The binder covers a largely helical face of an AAA family ATPase from Sulfolobaceae, annotated as p60 katanin, of which the sequence here may be a single domain. Methionine, leucine and valine side chains form a nonpolar strip along this face, with tyrosines and charged residues around its border.

Target sequence: MSAQVMLEDMARKYAILAVKADKEGKVDDAITYYKKAIEVLSQIIVLYPESVARTAYEQMINEYKKRISYLEKVLPASSDGSG

The starting design is a helical minibinder of 94 residues: SPAAAIFAAISALKRAASSKSALRKVLRAIRMRRREARRALASPDAPPSEKRDLKALRFLLTWSRSEARELIREASEGGDDEDEEEEEEEEEEE

This is the structural model for those sequences.
Amino acid sequence: MSAQVMLEDMARKYAILAVKADKEGKVDDAITYYKKAIEVLSQIIVLYPESVARTAYEQMINEYKKRISYLEKVLPASSDGSG
Amino acid sequence: SPAAAIFAAISALKRAASSKSALRKVLRAIRMRRREARRALASPDAPPSEKRDLKALRFLLTWSRSEARELIREASEGGDDEDEEEEEEEEEEE
């Protein structure tokens, strides 16, 4: 098993956790897990830039970024009361 | 397989967050395997493709170490029973 496959498995597990939290309305958890999946996928692209799977990694990153952006807009306690 | 074992240990950390002792055992295993990867990267005999895979493994282990340390830190805040974890961390400078 290659290290690239292990990183893909890691990203997949965070993506599954993110989707589950998203469906359950746990917005903060969903955002956290989506960000973690993006970090791992971005590292795969850095280390394996010529991978045939690169387009799939980029599509997932873009999809998760869009979802994070939406979730951050629906998060009610954004800034003024943070504490 | 060592990286797969570490990833499984992260999942177990989320379920066994009630025990700092278990978290510390996992953290110690992560640190040991990360040191092994770092030593392999420093070897002059490592071919380029193997170095790329070792960098990926080091990233995975570094990431896992951060997760485990956060879980231990959160468990310690629940009480003043913080074990002085040995900060014998390698002085790795990027």

All structures and effects described here come from computation, and none has been measured in the laboratory. Each trial mutates the baseline, meaning the best design so far, and is judged against it. At the outset, the binder's third helix supplies most of the interface, and its first helix reaches the target alongside.

Trial 1 makes W63R in the third helix, where the binder's Trp63 rests against Met10, Tyr14 and Lys36 of the target. The mutation is predicted to weaken binding. The variant cannot be placed on the target with confidence, so its contacts are unknown. A flexible, charged arginine is probably a poor substitute for a broad ring on this patch, especially beside a lysine.

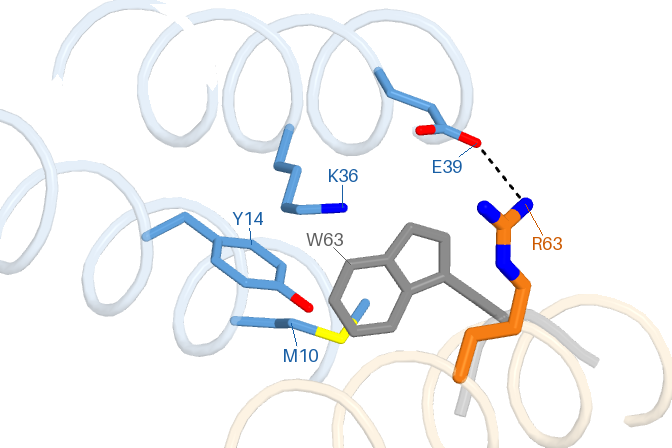
W63R beside target Met10, Tyr14, Lys36 and Glu39, with the old side chain in gray, the new one in orange and target residues in blue. Dashes in these pictures mark polar contacts in a single prediction; the discussion ignores those that don't recur across predictions.

Trial 2 tests E67L one helical turn further along, where the binder's Glu67 only grazes target Tyr14. Predicted binding weakens, and no reliable arrangement of the complex emerges. Target Lys36 is nearby, so this border position may suit a negative charge better than a hydrocarbon.

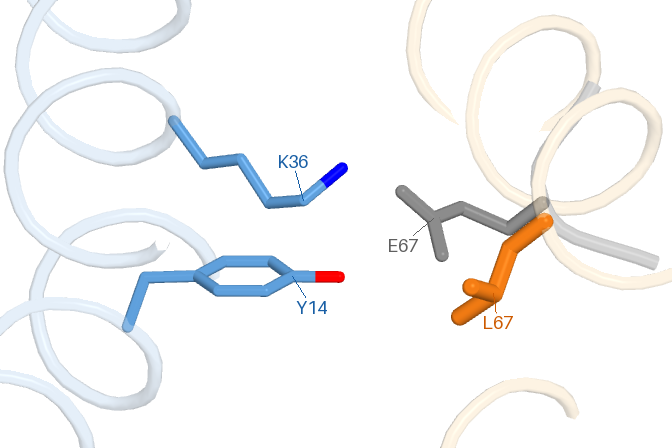
E67L near target Tyr14 and Lys36, with the variant laid onto the baseline's pose.

Trial 3 combines W63R/E67D/E91D. It replaces the same tryptophan and shortens both Glu67 and Glu91, a residue of the binder's acidic tail with no lasting target contact. The combination is predicted to weaken binding, so the starting design remains the baseline. The variant's position is uncertain. Losing the tryptophan could be explanation enough, given trial 1, but the three effects cannot be separated.

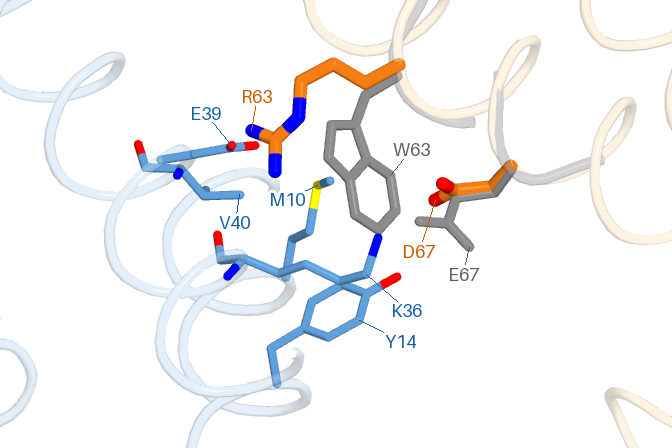
W63R and E67D overlaid on the baseline's pose, among target Met10, Tyr14, Lys36, Glu39 and Val40.

Trial 4 introduces L60M in the third helix, whose Leu60 lies against target Met6, Leu7 and Met10. This is predicted to strengthen binding greatly, and the variant becomes the baseline. Met60 touches the same target residues, while the binder's Leu57 gains a contact with target Met6 and its Ala56 loses one with target Tyr48. Methionine is nonpolar like leucine but unbranched and more flexible, which may let the helix settle better in this particular sequence background.

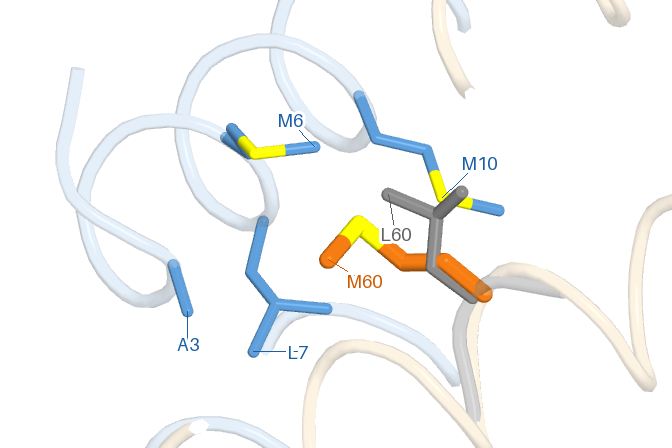
L60M with target Ala3, Met6, Leu7 and Met10.

Trial 5 makes W63M. In the new baseline, the binder's Trp63 contacts target Met10, Tyr14, Lys36, Glu39 and Val40, and also forms a hydrogen bond to Tyr14. Binding is predicted to weaken sharply, and the model gives no dependable placement. Nonpolar character alone seems insufficient here, since methionine has neither the flat area of the indole ring nor its hydrogen bond donor.

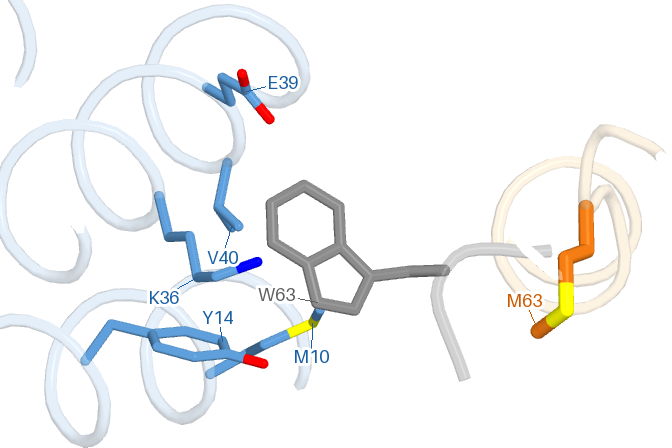
W63M superimposed on the baseline's pose, with target Met10, Tyr14, Lys36, Glu39 and Val40.

In trial 6, F59M replaces a ring on the third helix that sits against target Leu7 and Gln43. The mutation is predicted to weaken binding greatly, leaving the binder's position unresolved. The rigid phenyl ring probably fills this space in a way that a slender chain cannot.

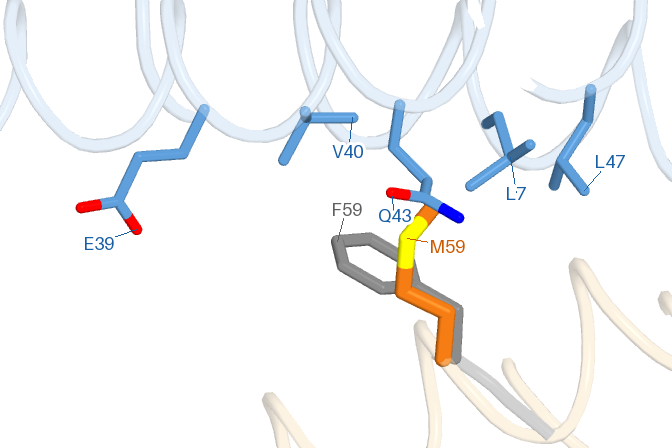
F59M laid onto the baseline's pose, near target Leu7, Glu39, Val40, Gln43 and Leu47.

Trial 7 moves to the first helix with I6V, where the binder's Ile6 touches the target's Met6. A large strengthening of binding is predicted, and I6V joins L60M in the baseline. Val6 still touches target Met6, while the binder's Met60 loses its contact with target Met10. Trimming one carbon may ease the fit between the helices, but the contacts do not explain a gain of this size.

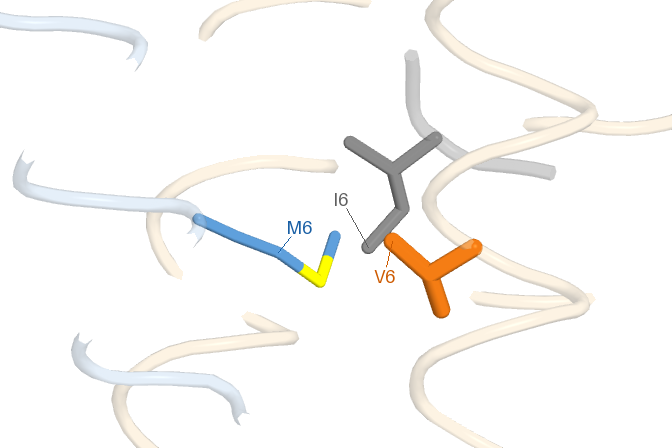
I6V next to target Met6.

Trial 8 applies W63R to this updated baseline, in which Trp63 retains its hydrogen bond to target Tyr14 and its packing with that ring, Met10, Lys36, Glu39 and Val40. Predicted binding is much weaker, with no trustworthy model of the complex. The gains made elsewhere apparently do not reduce the need for the tryptophan.

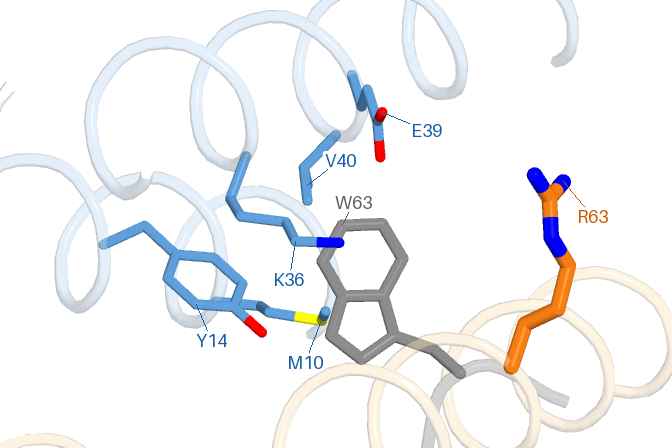
W63R surrounded by target Met10, Tyr14, Lys36, Glu39 and Val40.

Trial 9 places R28P in the binder's second helix, where Arg28 has no consistent contact with the target. It is predicted to weaken binding. Pro28 makes no consistent contact either, so the interface offers no direct explanation. Proline lacks the backbone hydrogen bond donor that a helix uses and may disturb the fold behind the binding face.

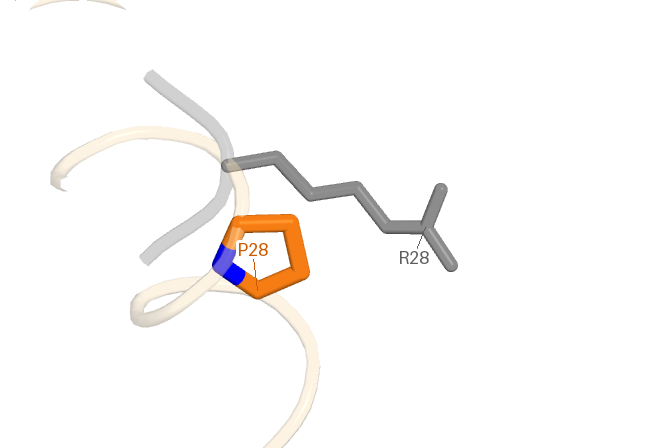
R28P, with no target residue close enough to be drawn.

Trial 10 tests A3L/K14R/R52Y. In the first helix, Ala3 brushes target Met1 and Met6, and Lys14 sits near the similarly charged target Lys13. In the third, Arg52 lies against target Tyr48 and forms a salt bridge with target Glu50. Together the mutations are predicted to weaken binding severely, and the variant has no well-defined placement. Tyrosine cannot keep the salt bridge, arginine preserves the charge repulsion, and leucine may crowd its neighbors, but none can be singled out.

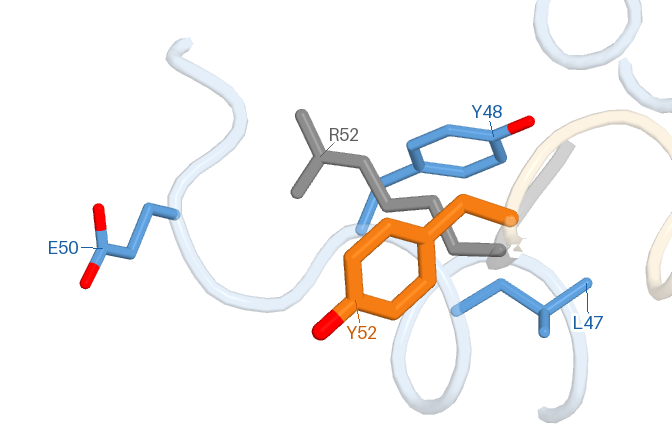
R52Y with target Leu47, Tyr48 and Glu50.

Trial 11 makes D53L in the third helix, where Asp53 touches target Ala3 and hydrogen bonds to target Tyr48. The prediction is a large weakening of binding. The binder adopts a different pose, in which Leu53 has no stable target contact. Leucine is similar in shape to aspartate but cannot accept a hydrogen bond, which suggests that the link to Tyr48 helps to position the helix.

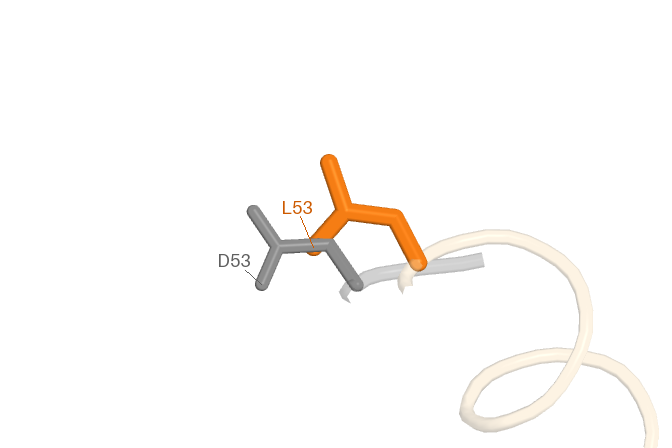
D53L with the baseline binder laid onto the new pose and no target residue near enough to be drawn.

Trial 12 combines R52I/D53L/A56V at the same end of the helix. Arg52 engages target Tyr48 and Glu50, Asp53 engages Ala3 and Tyr48, and the binder's Ala56 fits against target Leu7. Binding is predicted to become far weaker. The binder again sits differently, with Ile52 and Leu53 making no persistent contact and Val56 just skimming the target's own Ala56. D53L is damaging by itself, so this says little about the other two mutations.

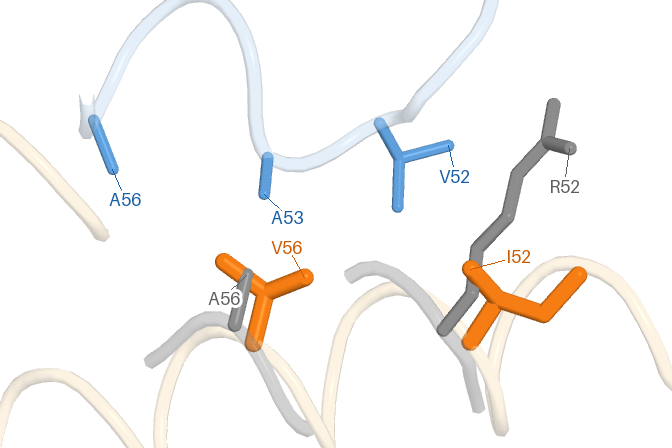
A56V and R52I with target Val52, Ala53 and Ala56, the baseline binder laid onto the new pose.

Trial 13 introduces A9V/K14E/A37V. The binder's Ala9, in the first helix, and Ala37, in the second, have no regular target contact, while its Lys14 lies close to target Lys13. The set is predicted to strengthen binding, and all three mutations enter the baseline. Glu14 forms a salt bridge with Lys13, and neither valine engages the target. Turning repulsion into attraction is the likeliest reason, although K14E is not tested alone and the valines could act through the fold.

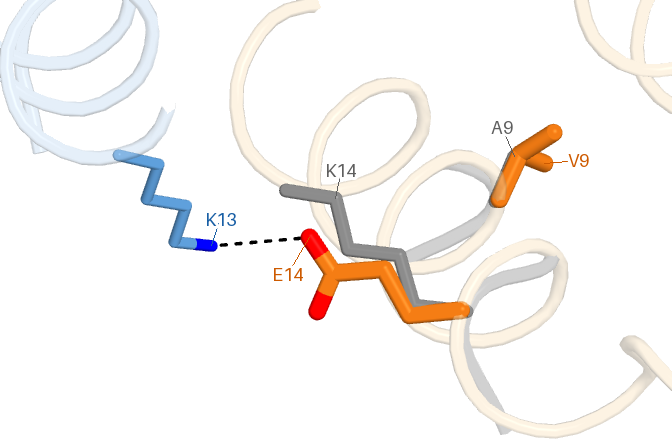
K14E and A9V, shown with target Lys13.

Trial 14 makes E67Y. In this baseline, the binder's Glu67 forms a salt bridge with target Lys36. The mutation is predicted to weaken binding greatly. Tyr67 makes only glancing contact with target Tyr14, and the binder's Trp63 loses its contact with target Val40. The ring seems to give up a charge pair for very little packing, and it may unsettle the neighboring tryptophan too.

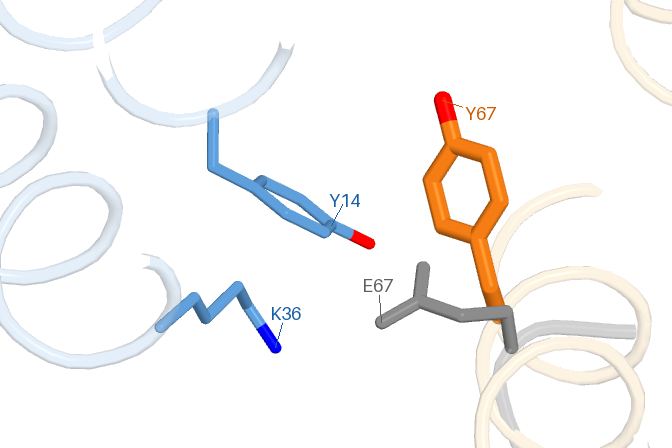
E67Y beside target Tyr14 and Lys36.

Trial 15, E14K/D53L/E67K, changes three acidic binder residues. Glu14 pairs with target Lys13, Asp53 meets Ala3 and Tyr48, and Glu67 pairs with Lys36. Predicted binding weakens steeply, and the complex cannot be modelled with confidence. The variant would set a lysine opposite each of the two target lysines and remove the hydrogen bond to Tyr48. All are plausible costs, though their shares are unknown.

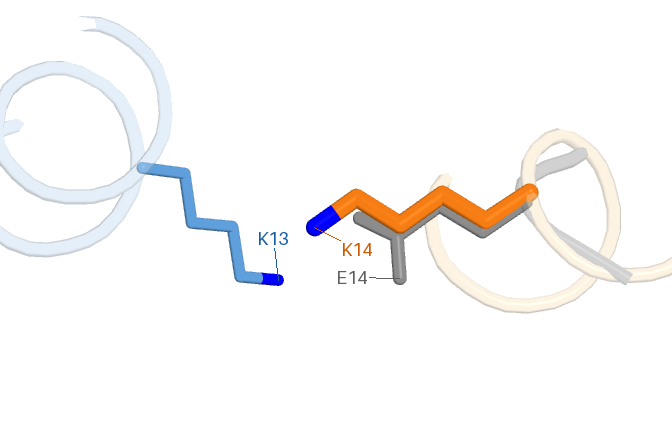
E14K near target Lys13, with the variant placed in the baseline's pose.

Trial 16 tests F7P in the first helix, where Phe7 now rests on target Met1 and Met6. This is predicted to weaken binding. Pro7 reaches Met6 but not Met1, and the binder's Val6 loses its own contact with target Met6. Both the missing ring and a proline-induced distortion of the helix may contribute.

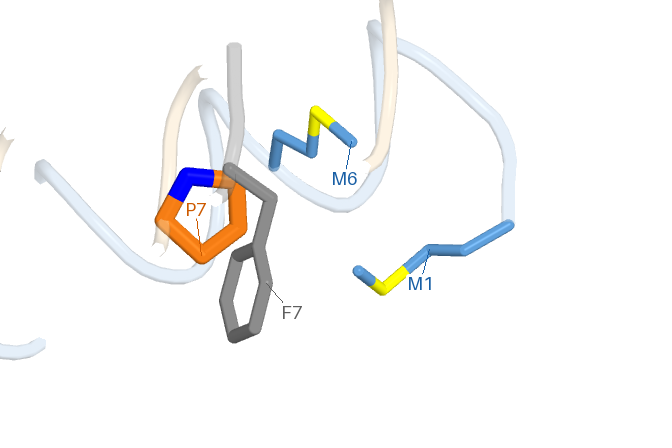
F7P with target Met1 and Met6.

Trial 17 makes F7Y, adding a hydroxyl to the same ring that lies on target Met1 and Met6. Predicted binding is essentially unchanged, and the baseline keeps Phe7. Tyr7 touches both methionines, which suggests that the ring does the work and the hydroxyl is merely tolerated.

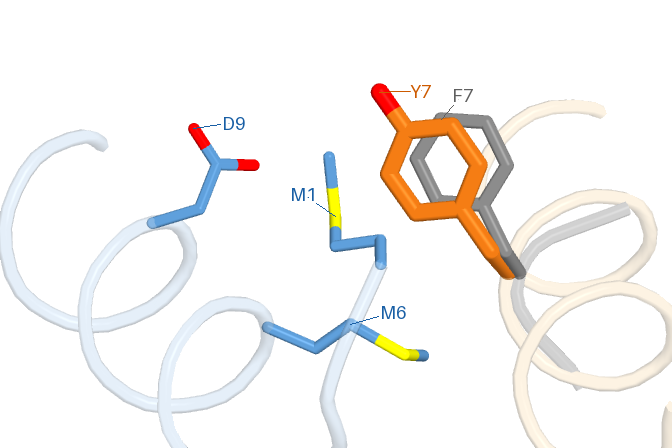
F7Y with target Met1, Met6 and Asp9.

In trial 18, M60N replaces the binder's methionine that lies against target Met6 and Leu7. The mutation is predicted to weaken binding sharply. The pose shifts and Asn60 holds no steady contact. The binder's Val6 and Leu57 also leave target Met6, and its Glu14 loses the salt bridge to Lys13. A short polar amide is probably costly to bury on this nonpolar strip.

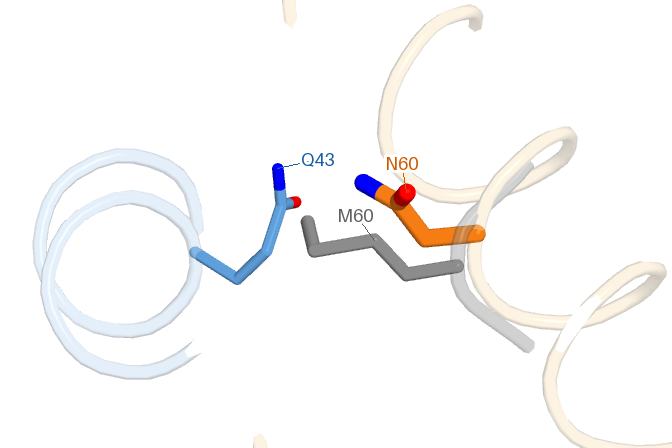
M60N with target Gln43, the baseline binder laid onto the new pose.

Trial 19 makes M60L, restoring the original leucine where Met60 meets target Met6 and Leu7. Binding is predicted to stay about the same, and the baseline keeps Met60. Leu60 touches target Met6, Leu7 and Met10, and the binder's Ala56 regains target Tyr48. Meanwhile Val6 and Leu57 lose target Met6, and Asp53 loses target Ala3. Methionine's large advantage in trial 4 thus appears to depend on the surrounding sequence. One possibility is that L60M and I6V relieve the same crowding around target Met6.

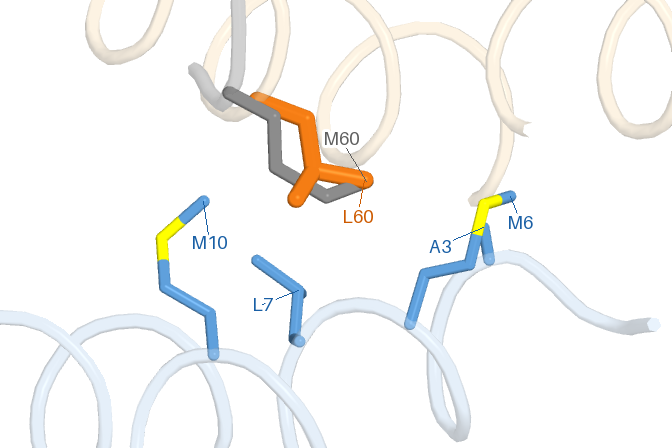
M60L among target Ala3, Met6, Leu7 and Met10.

The best design overall is the baseline from trial 13, which carries I6V/A9V/K14E/A37V/L60M. It is predicted to bind far more strongly than the starting design, and its interface is modelled with confidence.

Final sequence: SPAAAVFAVISALERAASSKSALRKVLRAIRMRRREVRRALASPDAPPSEKRDLKALRFMLTWSRSEARELIREASEGGDDEDEEEEEEEEEEE

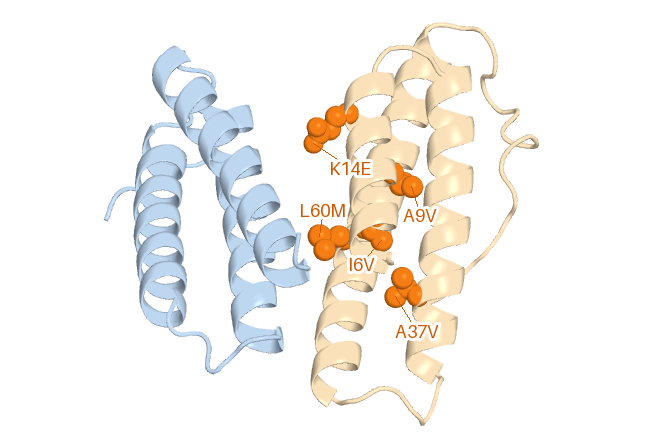
The whole final complex, with the target in pale blue, the binder in pale orange and side chains that differ from the start as orange spheres.

Against this target, the predictions favor a helix that lays large nonpolar side chains along the central strip. Binder position 63 calls for tryptophan, which spans target Met10, Tyr14, Lys36, Glu39 and Val40 and hydrogen bonds to Tyr14. Position 59 favors phenylalanine against target Leu7, Val40 and Gln43, and methionine replaces neither ring. Position 60 needs a nonpolar chain over target Met6 and Leu7, with methionine and leucine about equal in the final background. On the first helix, valine is preferred to isoleucine at position 6, and either phenylalanine or tyrosine at position 7 covers target Met1 and Met6.

Around that core, the predictions favor acidic binder residues with specific partners: Asp53 for target Tyr48, Glu67 for target Lys36 and, on evidence from combined mutations only, Glu14 for target Lys13. They disfavor replacing the acids at positions 53 and 67 with hydrophobic side chains, putting a small polar residue at position 60, and introducing proline into the helices, even away from the interface. Positive charges facing the target's two lysines are probably best avoided as well.